# Shaping a minibinder for a Pseudoalteromonas DUF4265 protein

A tryptophan stands on a strand of this target, the DUF4265 domain-containing protein from Pseudoalteromonas, at a site that also takes in a hydrophobic helix. Every structure and outcome here is a model's prediction, untested by experiment.

Target sequence: MLACYFAPFIKALAIIINSRIKHKIRSPLDDHPSGYGGESLWADKISENTYQLKNIPIFAYGVNFDDVVLVKEDEEGVLQVIEKVESSNHHTIRVFFVDEQSGDSNFSRLKQFKGEGIGSEKWNDDLYALNVTPTRDYEEFIEVLNHQQDLGVIEYELAGEWSGGFDGSE

Starting 76-residue binder: QENFFGSVVEESLTAVLGDTTYDFTLYRREEPSDSDPPKFFLVIRRRTPSSVSEVMVPLTPEEFELLKAMMRRARQ

Predicted starting complex, target first:
């Protein structure tokens, strides 16, 4: 046991972590093109069975940043997303950089064209998930992405609406 | 399927208490994000023979440096 080396660390943690914990929840990815069976997301607990998403989904369809979802704990203790119960009115878009890089990093290039009202999270050097906040003109932003696609810089994918049928109909 | 591919592991620490293992991993995100997790955060994983759970604690820069130093001392 490491209690004597561990005690100052645990004491500091107890002071720091009060009321700031995010919970890991899992959105199932049934027959997802990535081959993954699920995606883990961080969330705030809102009620006994509901959680609010606090990161941008990379793979899951139909759920967005700040959406409130119904969650059920499975037999292994994993918090499984069952359905969306409240929309945040954010949108999610996945951007794939497809050209050969020269000069600027893909992060820097993304920052230059995405502008205000767009959040981002990196999956890898070539794949970013974008969050379109309700204050950004969605159609205008799609035109920005179309321009970058026309230049051969990116391809992109809309995460879509939660339909239930997508998970079962693929 | 780790949500932290844009982050660097700064320190880690494992404690075993009976049949339960606690992993403490301190992260610094290299690129900014408008979502959680923040630039600095700690992930705590609790593992038993039958279950796994994880929580994340966002940190200020000052808290990050404190925990980093304390984790280093605890490992030695």
């Amino acid at each position: 046991m490491l209690a004597c080396y561990f005690a100052p660390f645990i004491k500091a943690l107890a002071i720091i972590i009060n009321s700031r914990i995010k919970h890991k929840i899992r959105s199932p990815l049934d027959d997802h093109p990535s081959g993954y069976g699920g995606e883990s997301l961080w969330a705030d607990k809102i009620s006994e069975n509901t959680y609010q998403l606090k990161n941008i989904p990379i793979f899951a369809y139909g759920v967005n940043f700040d959406d409130v979802v119904l969650v059920k704990e499975d037999e292994e203790g994993v918090l499984q997303v069952i359905e969306k119960v409240e929309s945040s009115n954010h949108h999610t878009i996945r951007v794939f950089f497809v050209d050969e890089q020269s000069g600027d990093s893909n992060f820097s290039r993304l920052k230059q064209f995405k502008g205000e009202g767009i959040g981002s999270e990196k999956w890898n050097d070539d794949l970013y998930a974008l969050n379109v906040t309700p204050t950004r003109d969605y159609e205008e932003f799609i035109e920005v992405l179309n321009h970058q696609q026309d230049l051969g810089v990116i391809e992109y994918e809309l995460a879509g609406e939660w339909s239930g049928g997508f998970d079962g109909s693929e | 399927q780790e949500n932290f591919f844009g982050s660097v592991v700064e320190e880690s620490l494992t404690a075993v208490l009976g049949d339960t293992t606690y992993d403490f991993t301190l992260y610094r995100r290299e690129e900014p994000s408008d979502s959680d997790p923040p630039k600095f955060f700690l992930v705590i994983r609790r593992r038993t023979p039958s279950s796994v759970s994880e929580v994340m604690v966002p940190l200020t820069p000052e808290e990050f440096e404190l925990l980093k130093a304390m984790m280093r001392r605890a490992r030695q």

Each mutant is compared with the parent sequence, the best design so far. Swapped residues always belong to the binder.

## p.Glu31Lys and p.Ile44Ala

Glu31 forms a salt bridge with target Lys122, while Ile44 grazes target Leu13. What happens when one reverses charge and the other shrinks?

Predicted binding is weaker, so the parent sequence stays. Lys31 sits near the equally positive Lys122, and Ala44 has no lasting contact. Repulsion is a plausible cause, though neither swap is isolated.

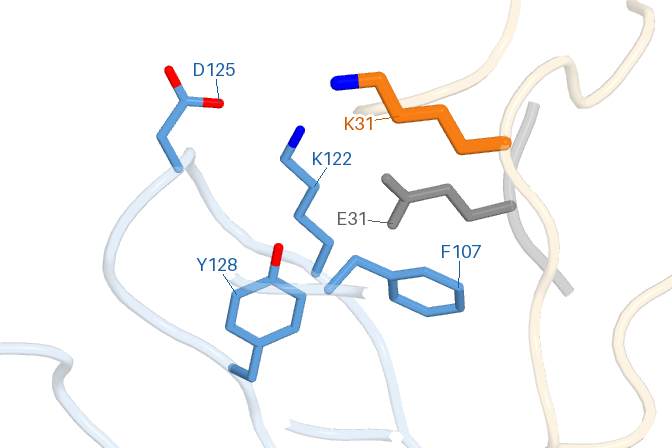
The p.Glu31Lys swap near target Lys122 and Phe107, with the old side chain gray, the new one orange and target residues blue. Dashes in these pictures mark polar contacts in a single prediction; the discussion ignores those that don't recur across predictions.

## p.Phe5Val, p.Phe24Val, p.Asp34Phe and p.Ser51Asn

Phe5 rests on target Trp123, and Phe24 on target Phe6, Phe9, Ile10 and Leu13. Asp34 skims target Lys114 and Ile118 to Ser120, and Ser51 brushes target Glu76. Does redistributing the aromatic rings matter?

Computed binding hardly moves, and the swaps are dropped. Val5 keeps Trp123 and Asn51 remains peripheral. Val24 loses most of the helix contact, while Phe34 gains target Ile56, Phe65, Gly119 and Asn131, so losses and gains may cancel.

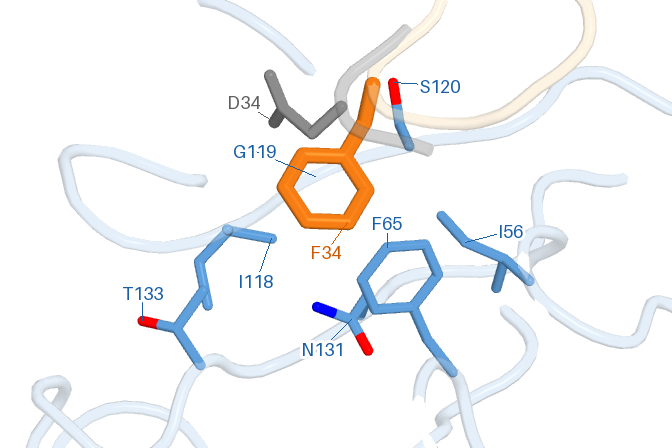
The p.Asp34Phe swap with target Ile56, Phe65, Gly119 and Asn131.

## p.Ser35Leu and p.Glu54Lys

Ser35 lightly touches target Ile56 and Glu121. Glu54 lies against target Trp42 and holds target Lys24 through both backbone hydrogen bonding and a salt bridge. How do leucine and lysine fare here?

This mutant is less likely to bind, by the model, and is set aside. It cannot be placed reliably on the target, so its contacts are unknown. Lys54 might repel Lys24, but Leu35 could also contribute.

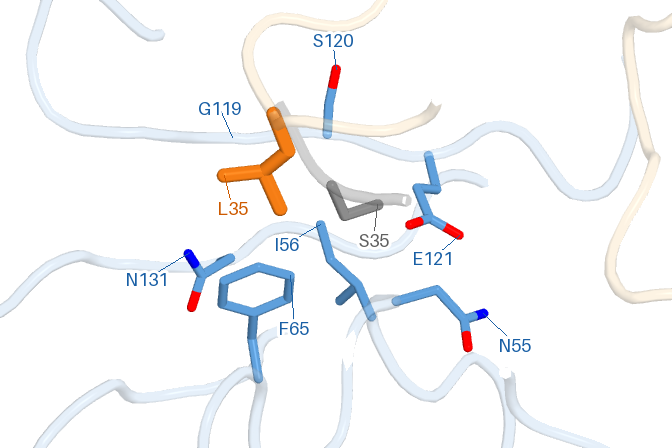
The p.Ser35Leu swap, laid onto the parent's pose, near target Ile56 and Glu121.

## p.Phe5Ile and p.Gly6Asn

Phe5 leans on target Trp123, whereas Gly6 makes no consistent contact. What follows from trading the ring for a branched chain and adding an amide?

The pair is predicted to boost binding, giving a new parent sequence. Ile5 retains Trp123, and Asn6 hydrogen-bonds to the backbone of target Lys122. Binder Arg29 and Asp34 also gain bonds to target Glu121 and Ser120, respectively. A better-fastened strand may explain the result.

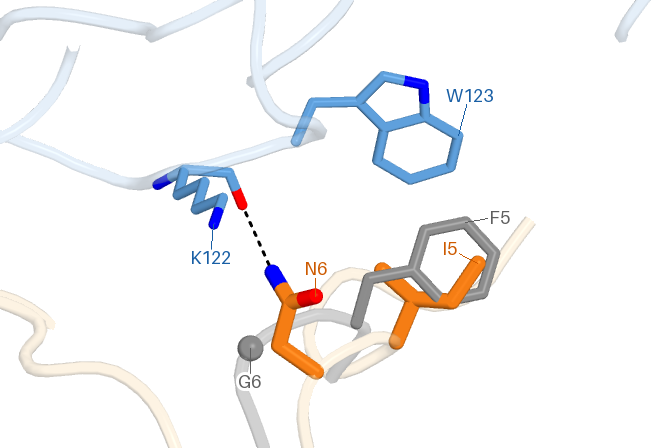
The p.Phe5Ile and p.Gly6Asn swaps beside target Lys122 and Trp123.

## p.Glu2Phe and p.Leu66Lys

Glu2 makes a salt bridge with target Lys24, and Leu66 just reaches target Ala12. What comes of exchanging charge and hydrophobicity at these positions?

Computed binding goes down, and the parent sequence stands. Phe2 spreads over target Lys24, Ser40, Leu41 and Trp42, while Lys66 stays marginal. The added packing may not repay the lost salt bridge, although Lys66 could share responsibility.

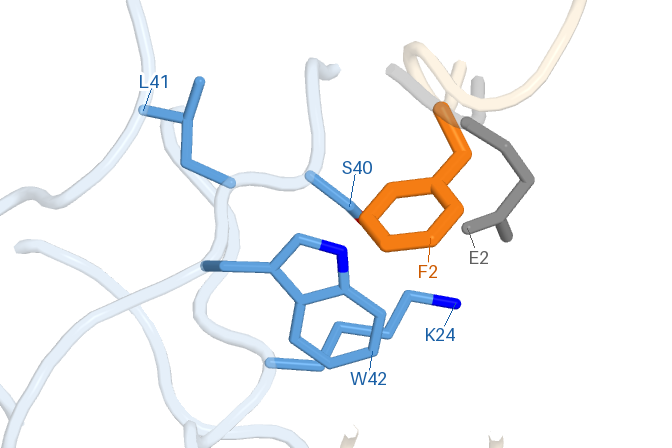
The p.Glu2Phe swap with target Lys24, Ser40, Leu41 and Trp42.

## p.Phe4Tyr, p.Ile5Phe, p.Val9Pro and p.Pro37Leu

Phe4 and Pro37 both contact target Trp42, Ile5 contacts target Trp123, and Val9 has no regular partner. How does the interface respond when they all change?

Predicted binding is stronger, and this mutant becomes the parent sequence. Tyr4 stays on Trp42, and the restored Phe5 now meets target Trp42, Asn55 and Glu121. Leu37 reaches Asn55, while Pro9 makes no lasting contact. Binder Asn3 takes up Trp123, and binder Asp34 pairs with target Lys114. The rearranged loops probably fit better, but no single swap can be credited.

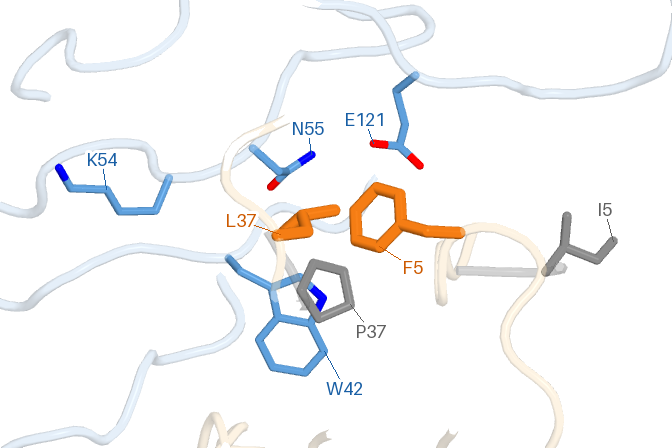
The p.Ile5Phe and p.Pro37Leu swaps near target Trp42, Asn55 and Glu121, with the old binder laid onto the new pose.

## p.Pro38Gly

Pro38 sits in a loop without a persistent target contact. Does a flexible glycine there make any difference?

The swap is predicted to be advantageous and joins the parent sequence. Gly38 has no steady partner either, and binder Leu37 leaves target Asn55. Contacts do not explain the gain; perhaps the loop settles more easily.

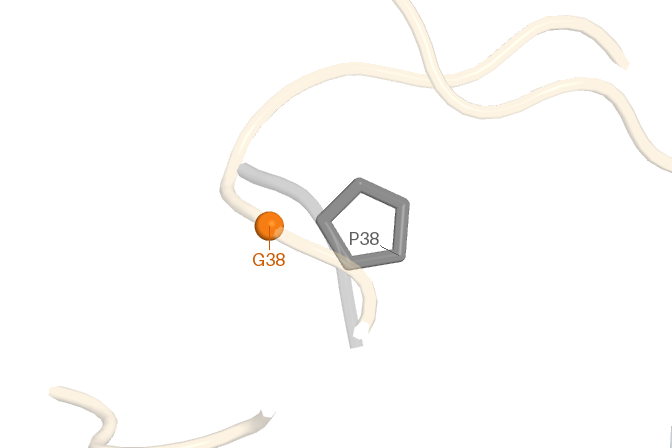
The p.Pro38Gly swap, with no target residue near enough to draw.

## p.Asn3Tyr and p.Pro58Glu

Asn3 rests on target Trp123 and makes a backbone hydrogen bond to target Trp42. The backbone of Pro58 bonds to target Arg20. What do a ring and an acid bring?

Computed binding goes down sharply, and both are discarded. Tyr3 contacts target Ile58 and Trp123, and Glu58 adds a salt bridge to target Lys22. However, the bond to Trp42 disappears, as does binder Gln1's backbone pairing with target Gly38 and Ser40. A dislodged N-terminus may outweigh the new contacts.

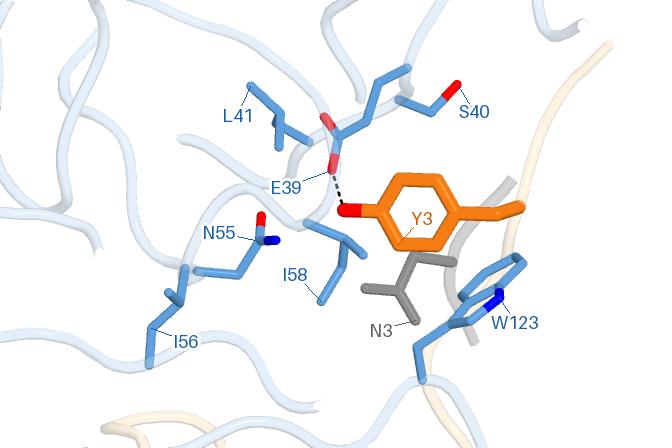
The p.Asn3Tyr swap with target Ser40, Ile58 and Trp123.

## p.Ala15Asn, p.Val52Lys, p.Arg73Met and p.Ala74Phe

Ala15 touches target Phe6, Val52 pairs its backbone with target Glu76, and Arg73 and Ala74 meet target Tyr5. Where does this combination lead?

Predicted binding is about the same, leaving the parent sequence in place. Asn15 and Lys52 keep the old contacts. Met73 lets go, while Phe74 covers target Tyr5, Phe6 and Phe9, possibly an even trade.

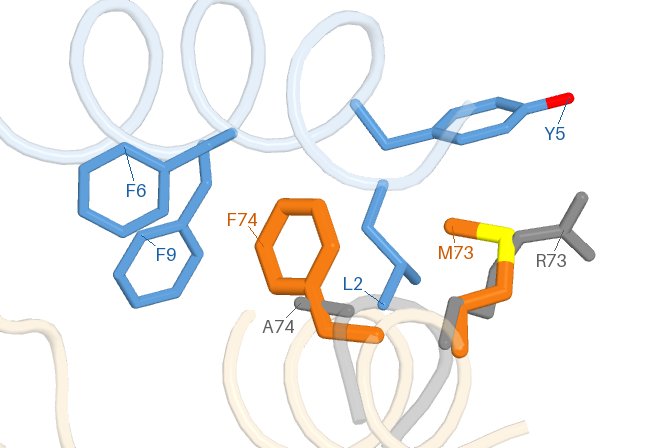
The p.Ala74Phe and p.Arg73Met swaps near target Tyr5, Phe6 and Phe9.

## p.Ala15Leu and p.Phe24Leu

Ala15 lies against target Phe6, and Phe24 against target Phe9 and Leu13. How does leucine suit both positions?

The swaps are predicted to be tolerated, without gain, and are not kept. Each leucine inherits its predecessor's partners, suggesting that this patch accepts varied side chains.

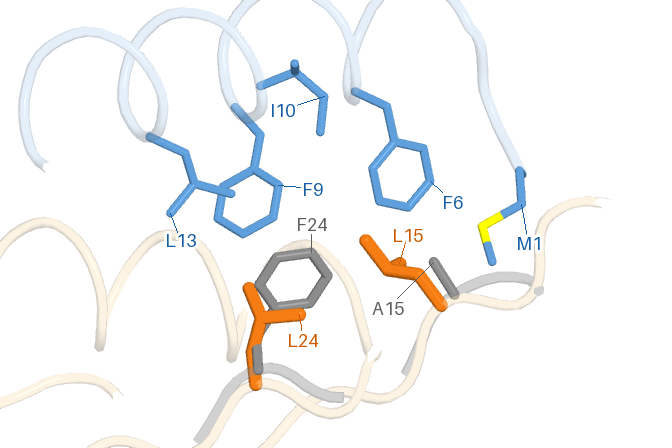
The p.Phe24Leu and p.Ala15Leu swaps with target Phe6, Phe9 and Leu13.

## p.Leu37Pro

Leu37 now rests on target Lys22. What if the original proline returns?

The reversion is predicted to diminish binding greatly, so leucine stays. Pro37 has no stable contact, and binder Glu2, Asn3 and Asn6 each lose an interaction. Proline's constrained backbone may distort the loop and unsettle the N-terminus.

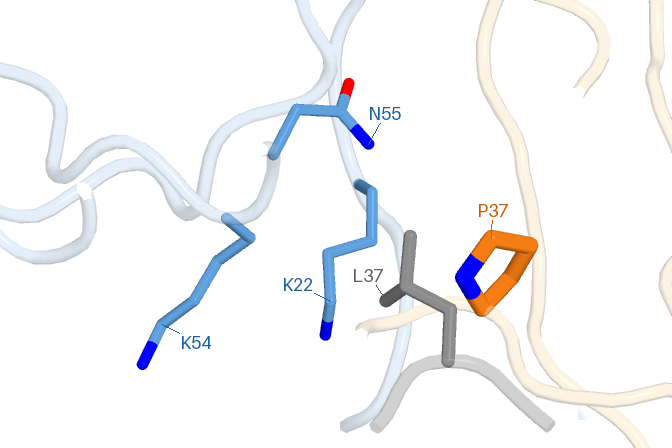
The p.Leu37Pro swap near target Lys22, Lys54 and Asn55.

## p.Glu2Gln

Glu2 hydrogen-bonds to target Ser40 and lies along target Lys24, forming a salt bridge. How does a neutral amide of similar size compare?

Predicted binding is much weaker, and the parent sequence is retained. Gln2 only brushes those partners, and binder Gln1 loses its pairing with target Gly38. With shape nearly preserved, the missing charge is the likely cause.

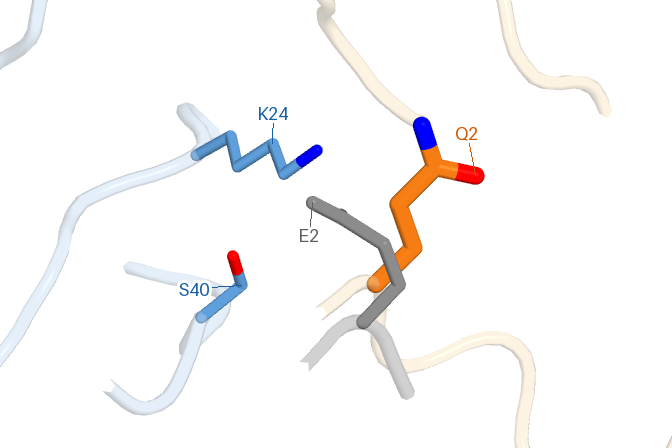
The p.Glu2Gln swap beside target Lys24 and Ser40.

## p.Leu59Ile and p.Leu67Asp

Leu59 grazes target Ile16 and Arg20, while Leu67 sits on target Phe9 and Ile16. What is the effect of an isomer at one and an acid at the other?

This mutant is far less likely to bind, by the model, and is dropped. Ile59 still skims Arg20, but Asp67 forms a salt bridge with target Lys11, and binder Asn6 loses its bonds to target Lys122 and Trp123. The short acid may shift the binder along the helix, though it is not tested alone.

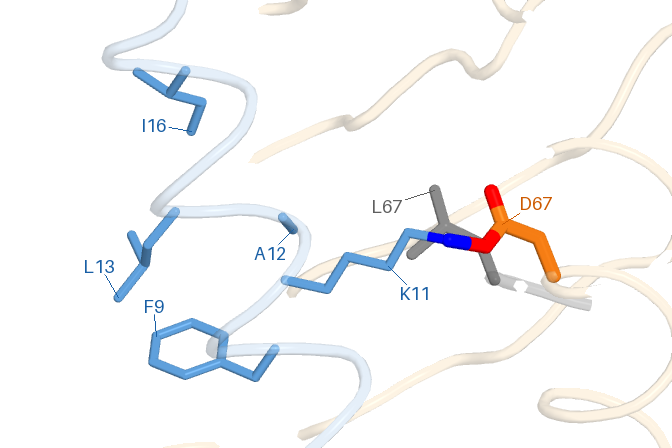
The p.Leu67Asp swap with target Phe9, Lys11 and Ile16.

## p.Glu2Ala

Glu2 engages target Lys24 and Ser40. What happens with just a methyl group there?

The swap is predicted to be highly damaging and is not adopted. Ala2 scarcely reaches Ser40, and binder Gln1 loses its backbone pairing with that residue. As with glutamine, removing the carboxylate seems to loosen the terminus.

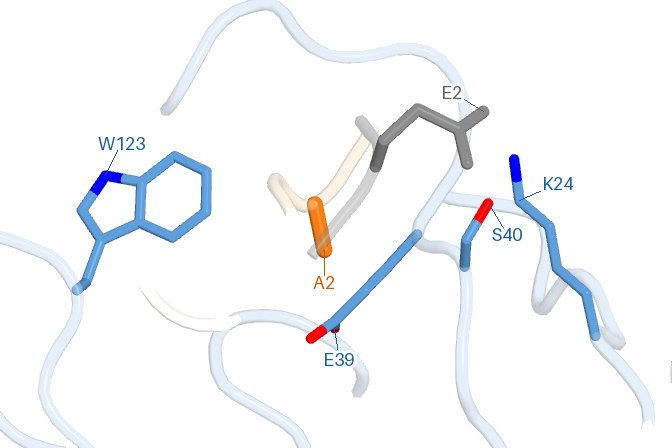
The p.Glu2Ala swap near target Lys24 and Ser40.

## p.Leu37Ile and p.Leu67Glu

Leu37 contacts target Lys22, and Leu67 contacts target Phe9 and Ile16. How do earlier branching and a longer acid play out?

Computed binding holds level, so the parent sequence continues. Ile37 brushes target Lys54, and Glu67 stays loosely beside the original helix patch. Glutamate's length may keep its charge clear of that surface, and isoleucine avoids proline's backbone constraint.

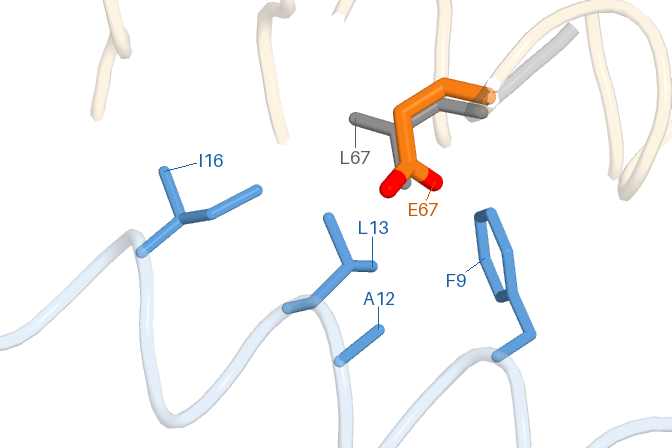
The p.Leu67Glu swap with target Phe9, Ala12, Leu13 and Ile16.

## p.Leu67Met

Leu67 covers target Phe9 and Ile16. Does a flexible hydrophobic chain behave differently?

Predicted binding is essentially unchanged, and leucine remains. Met67 adds target Ala12 and Leu13, but binder Met70 gives up Ala12, so packing may simply be redistributed.

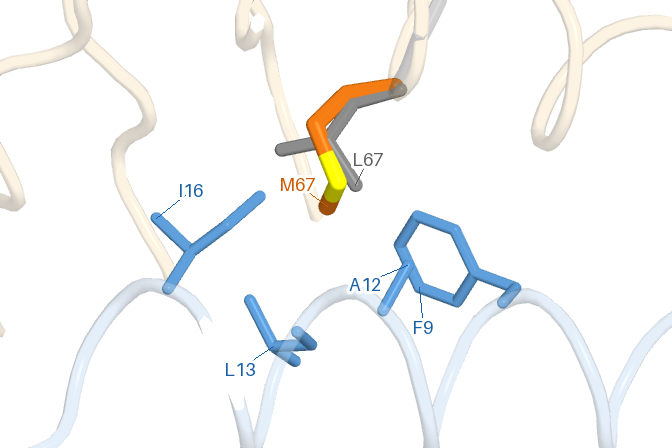
The p.Leu67Met swap against target Phe9, Ala12, Leu13 and Ile16.

## p.Glu63Asp

Glu63 touches target Ile16 and forms a salt bridge with target Arg20. Does the acid's length matter?

The shorter chain is predicted to be tolerated but is not carried forward. Asp63 preserves both interactions, presumably because arginine is flexible enough to reach either acid.

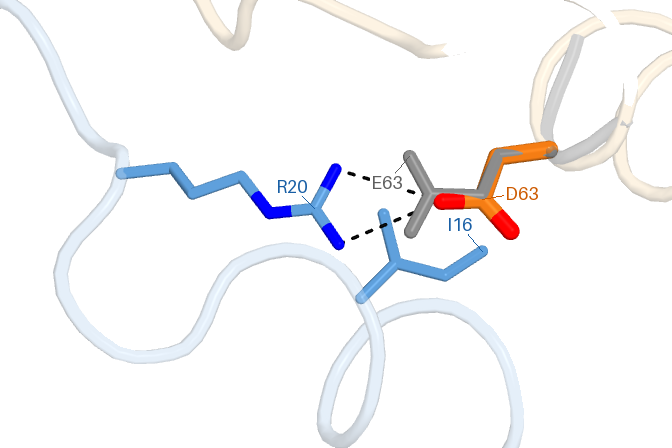
The p.Glu63Asp swap beside target Ile16 and Arg20.

## p.Ile44Arg

Ile44 makes only glancing contact with target Leu13. What does a long, positive side chain do here?

Computed binding stays about level, and the parent sequence is kept. Arg44 finds no regular partner, suggesting that this position contributes little directly.

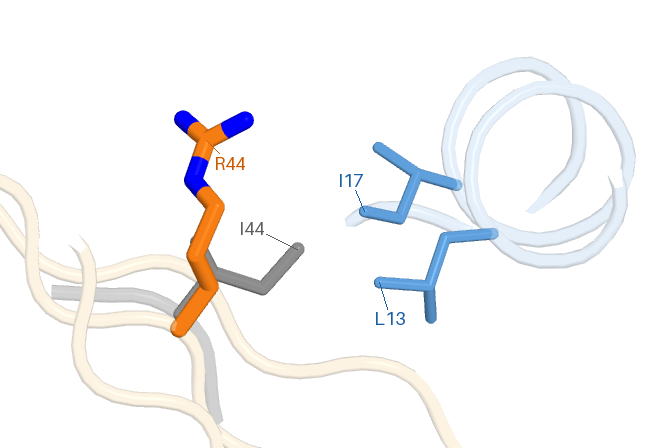
The p.Ile44Arg swap near target Leu13 and Ile17.

## What this target wants

The best design carries p.Phe4Tyr, p.Gly6Asn, p.Val9Pro, p.Pro37Leu and p.Pro38Gly, with Phe5 restored. Its modelled interface is confident, and its predicted binding is far stronger than at the start.

Final binder: QENYFNSVPEESLTAVLGDTTYDFTLYRREEPSDSDLGKFFLVIRRRTPSSVSEVMVPLTPEEFELLKAMMRRARQ

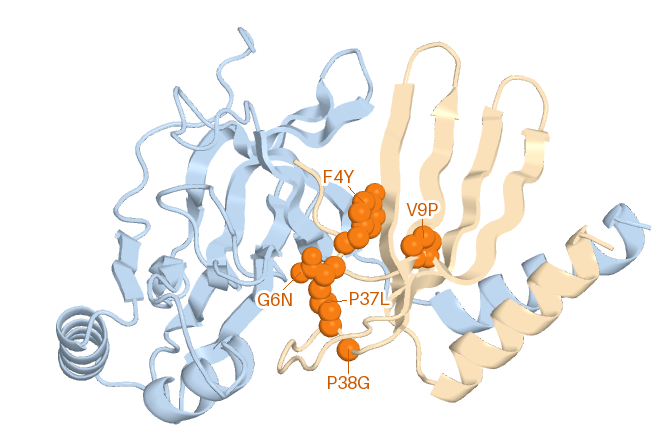
The final complex, with the target pale blue, the binder pale orange and side chains that differ from the start as orange spheres.

The predictions favor a well-anchored binder N-terminus: Glu2 against target Lys24 and Ser40, Asn3 on target Trp123, aromatic residues 4 and 5 on target Trp42, and Asn6 bonding to the backbone of target Lys122 and Trp123. In the binder's loop, they favor leucine or isoleucine at 37 and glycine at 38.

The modelled interface also rests on binder Glu54 and Met56 pairing with the target strand, and on acids at binder 31, 54 and 63 facing target Lys122, Lys24 and Arg20. The target helix around Phe9 meets mostly hydrophobic side chains at binder 13, 24, 67, 70 and 71, with latitude at 24 and 67 and no predicted reward for extra bulk.

Above all, the predictions argue against removing the charge at binder position 2 or returning proline to 37. Lysine at 31 or 54, tyrosine at 3 and aspartate at 67 also look risky, though each appears only alongside another swap.